# Side-chain changes in a nanobody against a Marinomonas MGMT family protein

## The starting interface

The starting design is a nanobody (VHH) modelled against an MGMT family protein from Marinomonas, or possibly one domain of it. Every structure and binding outcome described here is a computational prediction, not a measurement.

Target: MTNQAIDNFKSQVFLILNNVPRGECIAYGELAALAGFPNHARQVGAMMKNLPKDTNLPWHRVVNARKRISFPENTEGYLRQKEKLEQEGWVIIGTKLAMKTD

Starting design: EVQLVESGGGQVETGGSLRLSCQASGSISDPFLLAWFRQRPGKEREFVATIFSNSDVTTYGSSVKGRFTISRDNAKSTVYLQMNSLKPEDTAVYYCYARRSLRSSWGQGTQVTVSS

Numbering is sequential along each chain and follows no antibody scheme. Residues belong to the binder unless marked as the target's.

Phe32 in CDR1 lies against target loop residues Val20, Pro21 and Glu24. Leu33 and the framework residues Phe37 and Phe47 gather around target Leu34, while Glu44 hydrogen-bonds to target Asn39. CDR2 covers the target helix bearing Leu15, Ile16 and Asn19. CDR3 makes polar contacts with target Glu24 and Glu30 and reaches target Val63 and Lys67.

Each mutant is built from and compared with the template, the best design up to that point.

## CDR1 and CDR3 at the target's loops

The first mutant changes phenylalanine 32 to asparagine and leucine 102 to glutamate. Phe32 touches target Val20, Pro21 and Glu24, and Leu102 touches target Cys25, Val63 and Lys67. The predicted effect on binding is strongly negative. No reliable bound arrangement emerges, plausibly because polar groups replace hydrophobic packing at both sites.

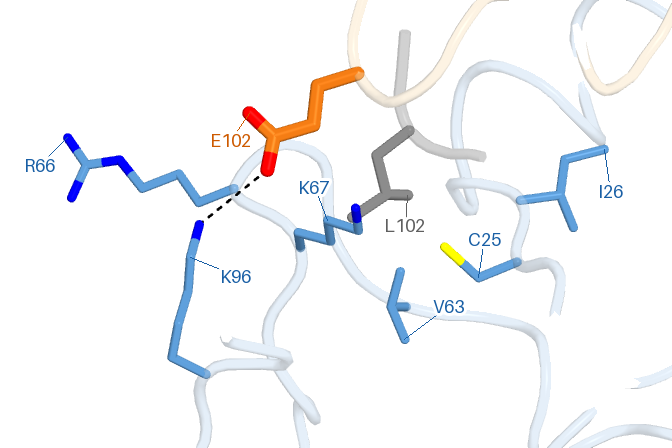
Leucine 102 to glutamate near target Cys25, Val63 and Lys67, with the old side chain gray, the new one orange and target residues blue. The close-ups each come from a single predicted structure, whose polar contacts are dashed; a bond that most other predictions lack is treated as absent in the text.

Aspartate 30 to glycine, at a position with no stable target contact, is paired with phenylalanine 32 to leucine on the target loop. Relative to the template, the pair makes a poorer predicted binder. Leu32 keeps target Val20 and Pro21 but loses Glu24, suggesting that it covers the loop less well than a ring.

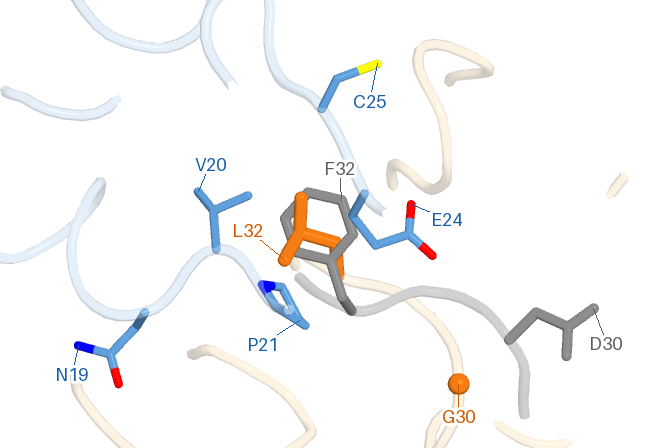
Phenylalanine 32 to leucine and aspartate 30 to glycine, with target Val20, Pro21 and Glu24.

Phenylalanine 32 to leucine is next combined with arginine 100 to tyrosine, a CDR3 position that only grazes target Glu24. In this mutant, modelled binding is weaker than in the template. Tyr100 remains peripheral, Leu32 again misses target Glu24, and Leu102 leaves target Cys25. The shared leucine is the likelier cause.

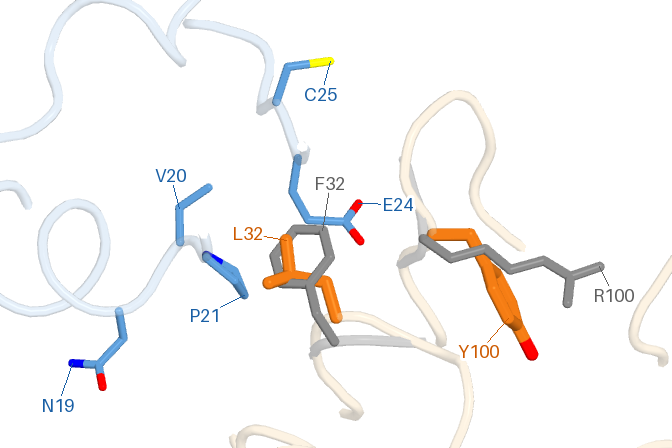
Phenylalanine 32 to leucine and arginine 100 to tyrosine, with target Val20, Pro21 and Glu24.

Arginine 103 to serine alters a CDR3 residue with no persistent hold on the target. The effect on predicted binding is positive, and the mutant becomes the template. Ser103 forms no lasting contact either, and Leu102 loses target Cys25, so the contacts do not explain the gain.

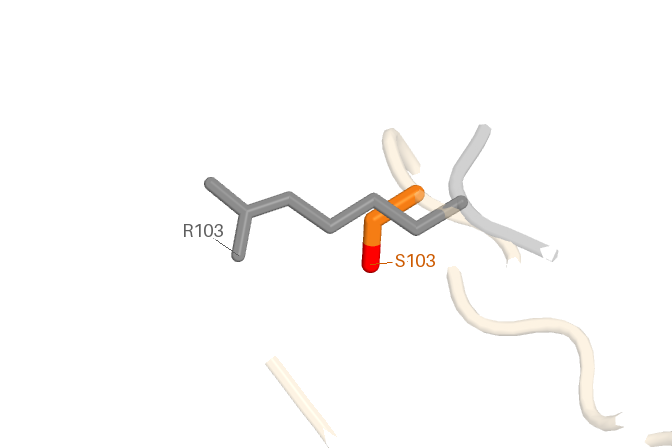
Arginine 103 to serine, with no target residue near enough to draw.

## CDR3 around target Glu24 and Glu30

One mutant combines alanine 35 to isoleucine, arginine 99 to lysine and serine 101 to glycine. Ala35 brushes target Leu34. Arg99 forms a salt bridge with target Glu30 and a hydrogen bond to the target Cys25 backbone, while Ser101 hydrogen-bonds to target Glu24 and touches target Trp90. These changes make a much poorer predicted binder, with no dependable placement. Glycine may loosen CDR3, or isoleucine may crowd its neighbours, but neither is tested alone.

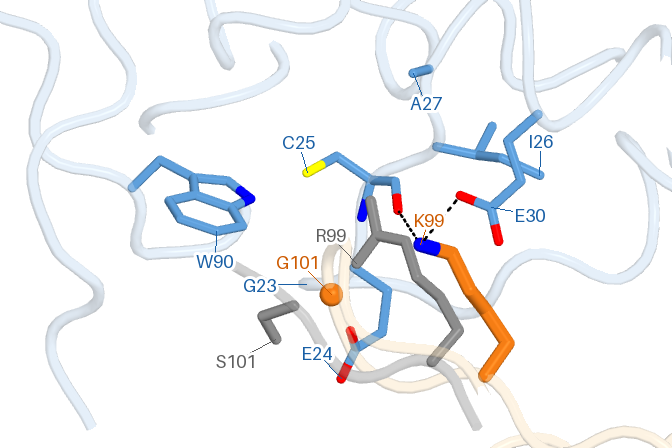
Arginine 99 to lysine and serine 101 to glycine, with target Glu24, Cys25, Glu30 and Trp90.

Another joins aspartate 30 to serine, serine 101 to leucine and serine 104 to proline. Asp30 has no stable contact, Ser101 meets target Glu24 and Trp90, and Ser104 skims target Glu30. Computed binding is stronger than in the template, and all three changes are carried forward. Leu101 keeps the backbone hydrogen bond to target Glu24 and packs against target Trp90 and Lys100, while Pro104 rests on target Glu30. Added nonpolar contact and a stiffer loop may both contribute.

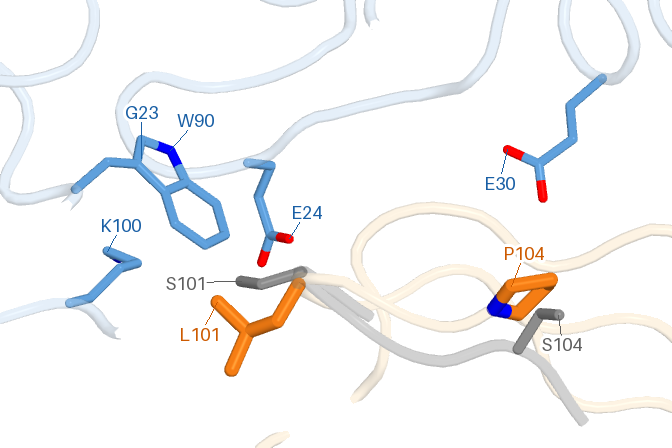
Serine 101 to leucine and serine 104 to proline, with target Glu24, Glu30, Trp90 and Lys100.

## CDR1, CDR2 and their CDR3 neighbours

Phenylalanine 32 to leucine is now made alone, replacing the ring on target Val20, Pro21 and Glu24. Its predicted effect on binding is strongly negative. Leu32 still reaches these residues, but Leu33 and Tyr97 lose target Leu34, and Leu102 loses target Trp90. Despite some new contacts elsewhere, the ring appears to help seat the wider interface.

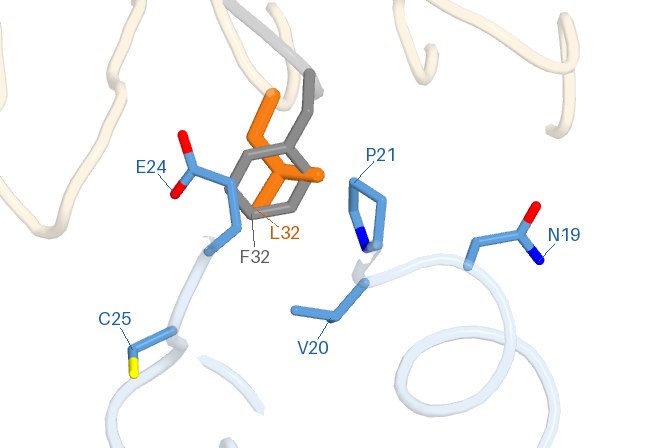
Phenylalanine 32 to leucine, with target Val20, Pro21 and Glu24.

Asparagine 54 to arginine, at the edge of target Pro21, accompanies arginine 99 to lysine, which alters the link to target Cys25 and Glu30. The pair yields a better predicted binder and becomes the template. Arg54 packs on target Pro21 and forms a salt bridge with target Glu24. Lys99 keeps the bridge to target Glu30 but drops the backbone hydrogen bond. Arg54's longer reach may explain the gain, although it is not isolated.

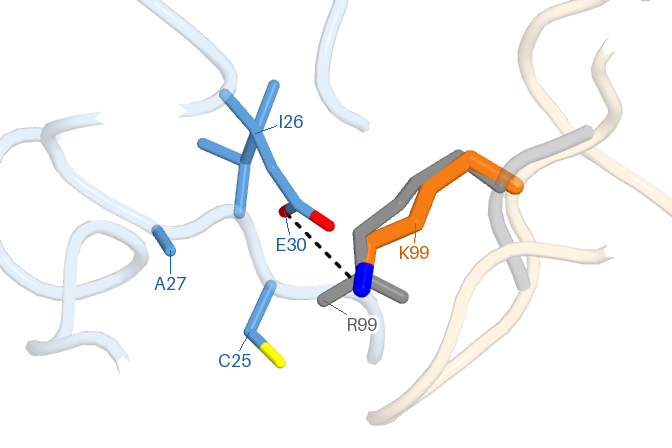
Arginine 99 to lysine, with target Cys25, Ile26, Ala27 and Glu30.

Phenylalanine 32 to tyrosine and phenylalanine 52 to tyrosine come with proline 104 to isoleucine. Phe32 covers the target loop, Phe52 lies on target Ile16 and Asn19, and Pro104 now only brushes target Glu30. Modelled binding is far weaker than in the template. Tyr52 hydrogen-bonds to the target Ile16 backbone and Ile104 packs on target Glu30, but Tyr32 loses target Val20, Arg54 loses target Pro21, and Ser55 loses target Asn19. Accommodating the hydroxyls may displace CDR2.

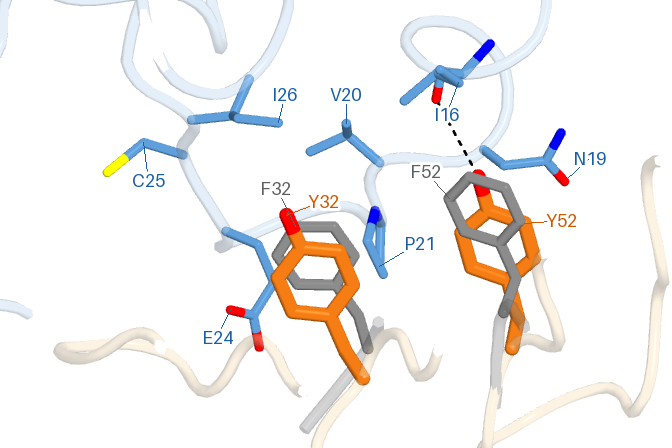
Phenylalanine 32 to tyrosine and phenylalanine 52 to tyrosine, with target Ile16, Asn19, Val20, Pro21 and Glu24.

Serine 55 to threonine modifies a CDR2 residue hydrogen-bonded to target Asn19. The computed effect on binding is neutral, and the template stands. Threonine keeps the bond, and its extra methyl apparently adds little.

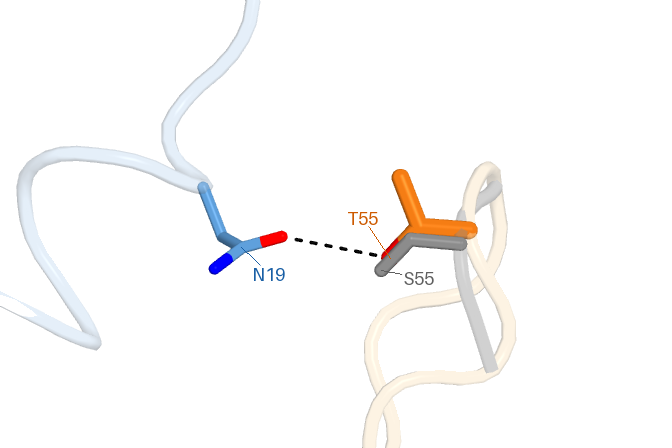
Serine 55 to threonine, with target Asn19.

Valine 57 to isoleucine is paired with tyrosine 97 to arginine. Val57 lightly touches target Leu15 and Asn19, as Tyr97 does target Glu30 and Leu34. The result is a poorer predicted binder than the template. Ile57 packs more closely and Arg97 pairs with target Glu30, but Phe37 leaves target Leu34, Arg54 loses its salt bridge and Ser55 its hydrogen bond. The new contacts seem to come at the expense of established ones.

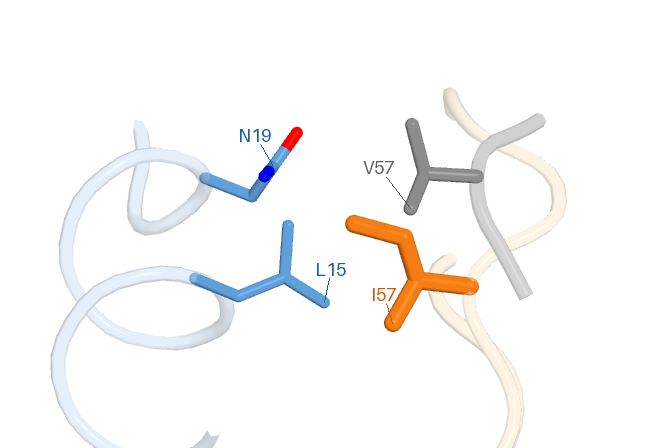
Valine 57 to isoleucine, with target Leu15 and Asn19.

Serine 53 to threonine, at a site without regular target contact, is combined with lysine 99 to leucine, which removes the charged partner of target Glu30. Predicted binding is stronger than in the template, and both changes are retained. Thr53 stays clear of the target. Leu99 packs on target Ile26 and Glu30, and Leu102 gains target Ile26 and Val63, though Arg54 loses its bridge to target Glu24. Hydrophobic packing may be worth more here than salt bridges, which must compete with water.

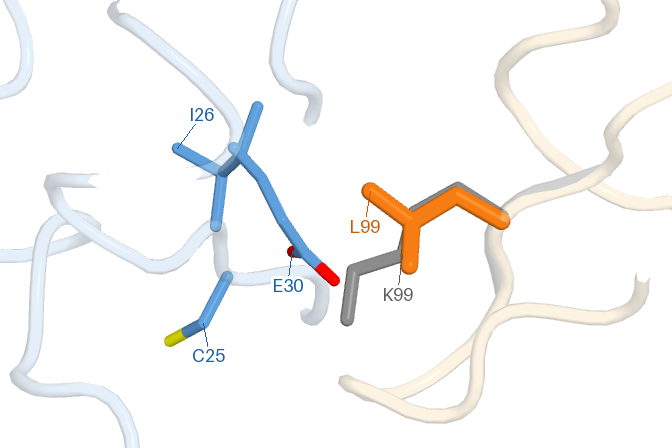
Lysine 99 to leucine, with target Cys25, Ile26 and Glu30.

## Aromatic positions and the CDR3 flank

Phenylalanine 32 to tryptophan enlarges the ring over target Val20, Pro21 and Glu24. The predicted effect on binding is neutral, so the change is not kept. Trp32 adds target Asn19 and Ile26 and hydrogen-bonds to target Glu24. Val57 loses target Asn19 and Leu102 loses target Trp90, which may offset these gains.

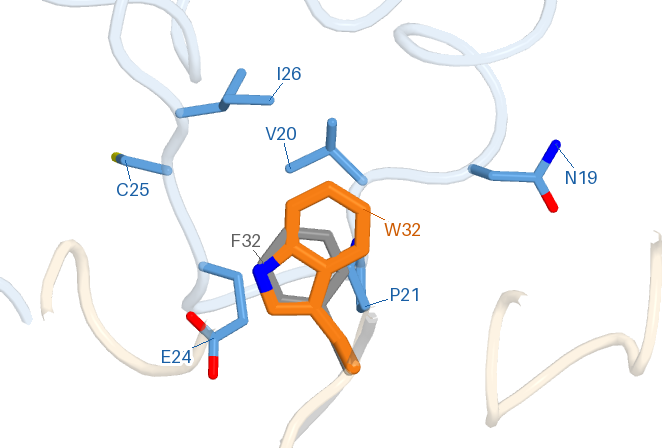
Phenylalanine 32 to tryptophan, with target Asn19, Val20, Pro21, Glu24 and Ile26.

The next mutant carries phenylalanine 52 to valine, tyrosine 97 to serine and leucine 101 to isoleucine. Phe52 contacts target Ile16 and Asn19, Tyr97 grazes target Glu30, and Leu101 meets target Glu24, Trp90 and Lys100. The changes make a far poorer predicted binder, whose position on the target is uncertain. Removing two rings may leave gaps, and isoleucine's branching may strain CDR3.

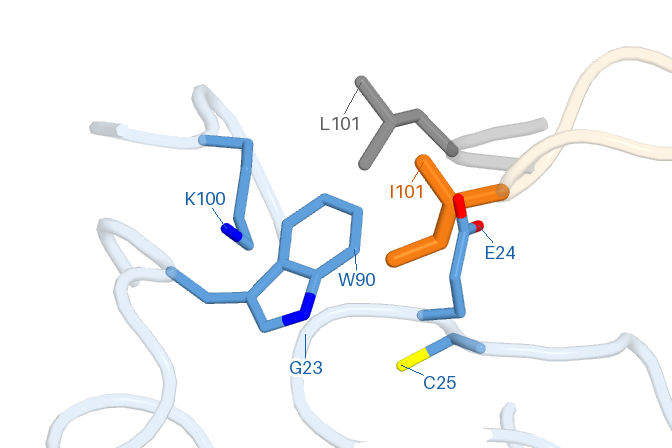
Leucine 101 to isoleucine, overlaid on the template's pose, with target Glu24, Trp90 and Lys100.

Phenylalanine 52 to glutamate, over target Ile16 and Asn19, is paired with leucine 102 to glutamine, among target Cys25, Ile26, Val63, Lys67 and Trp90. Modelled binding is much weaker than in the template, and no convincing complex forms. Burying polar groups against these largely nonpolar patches is probably costly.

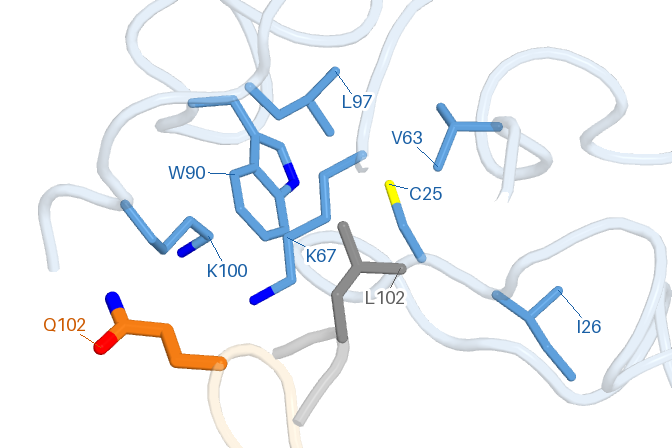
Leucine 102 to glutamine, overlaid on the template's pose, with target Cys25, Ile26, Val63, Lys67 and Trp90.

Phenylalanine 52 to isoleucine and leucine 102 to methionine revisit those patches, together with alanine 35 to isoleucine at the fringe of target Leu34. The computed effect on binding is negative. The binder shifts, Ile52 makes only glancing contact, and Phe32 leaves the target loop. Met102 gains target Ala27 and a backbone hydrogen bond to target Glu24 but loses target Ile26 and Trp90. Shape evidently matters as well as hydrophobicity.

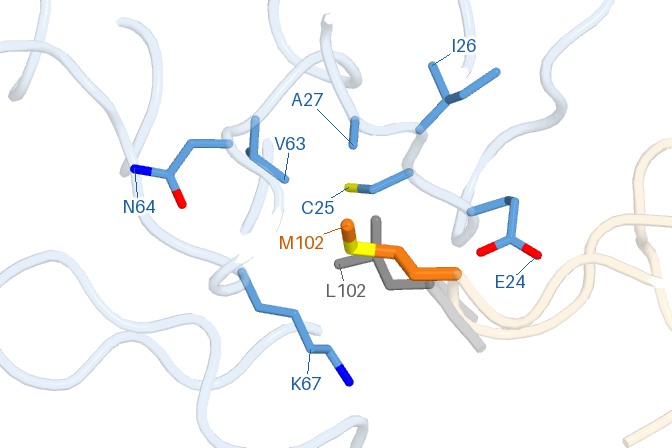
Leucine 102 to methionine, with target Glu24, Cys25, Ala27, Val63 and Lys67.

Phenylalanine 32 to tyrosine, on the target loop, is combined with tyrosine 97 to phenylalanine, marginally touching target Glu30. The mutant is predicted to be an equivalent binder and is not adopted. Tyr32 preserves the packing and hydrogen-bonds to the target Cys25 backbone, while Phe97 makes no stable contact. This suggests that Tyr32 alone does not explain the earlier loss with Tyr52 and Ile104.

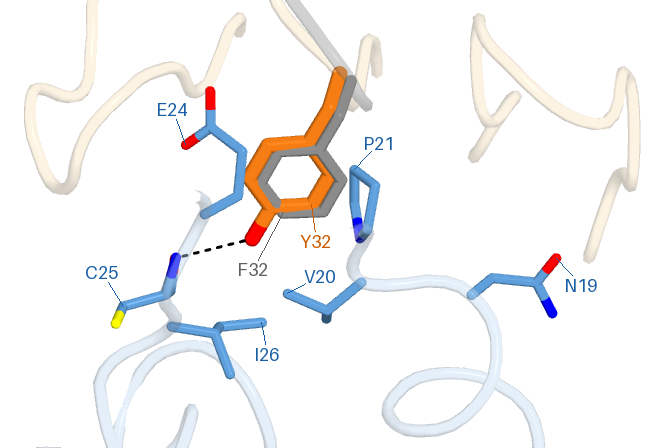
Phenylalanine 32 to tyrosine, with target Val20, Pro21, Glu24 and Cys25.

Serine 103 to aspartate places a negative charge at a position that brushes target Lys67. Predicted binding is about as strong as in the template, which is unchanged. Asp103 forms no lasting salt bridge and probably faces solvent.

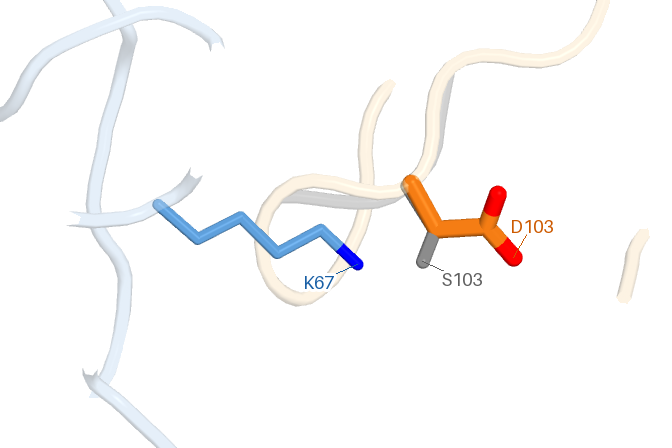
Serine 103 to aspartate, with target Lys67.

Phenylalanine 52 to leucine, on target Ile16 and Asn19, accompanies proline 104 to leucine, beside target Glu30. The modelled effect on binding is neutral, and the template remains. Leu52 retains only target Asn19, and Glu44 loses its hydrogen bond to target Asn39. New packing by Leu104 on target Glu30 and Val57 on target Leu15 may compensate.

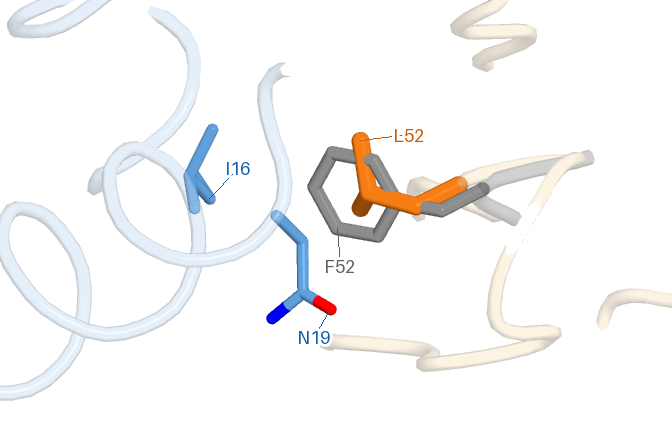
Phenylalanine 52 to leucine, with target Ile16 and Asn19.

## The resulting interface

The best design is the mutant that introduces Thr53 and Leu99, and it inherits Ser30, Arg54, Leu101, Ser103 and Pro104. It is predicted to bind far better than the starting design, with a confidently modelled interface.

Best design: EVQLVESGGGQVETGGSLRLSCQASGSISSPFLLAWFRQRPGKEREFVATIFTRSDVTTYGSSVKGRFTISRDNAKSTVYLQMNSLKPEDTAVYYCYALRLLSPSWGQGTQVTVSS

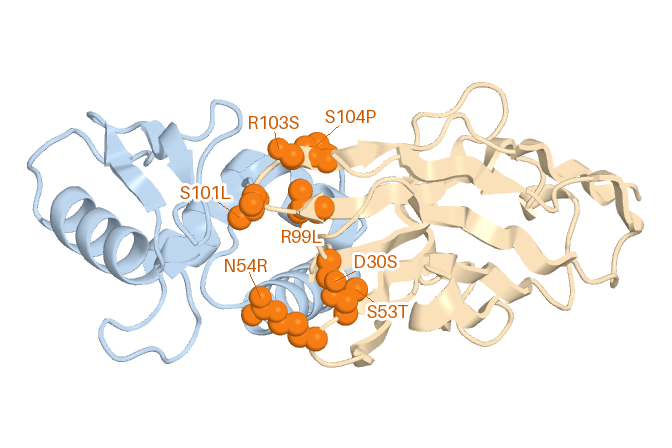
The whole final complex, with the target pale blue, the binder pale orange and side chains that differ from the start as orange spheres.

The predictions favor an aromatic ring at position 32 over target Val20, Pro21 and Glu24. Phenylalanine suffices, tryptophan and tyrosine can match it, and leucine falls short. In CDR3 they favor leucines at 99, 101 and 102, covering target Ile26, Val63 and Trp90, with the backbone of 101 hydrogen-bonded to target Glu24. That support comes from combined changes.

In CDR2, the favored arrangement has phenylalanine at 52 against target Ile16 and Asn19, though leucine is tolerated alongside Leu104. Arg54 lies on target Pro21, and a small hydroxyl side chain at 55 bonds to target Asn19. Leu33, Phe37 and Phe47 hold target Leu34 but were not varied. Position 103 does better with serine or aspartate than with the original arginine.

The predictions disfavor mutants with polar side chains at 102, valine, isoleucine, glutamate or tyrosine at 52, or isoleucine at 35, although none of these changes is tested alone. They also caution against chasing salt bridges or extra hydrogen bonds that disturb the surrounding packing.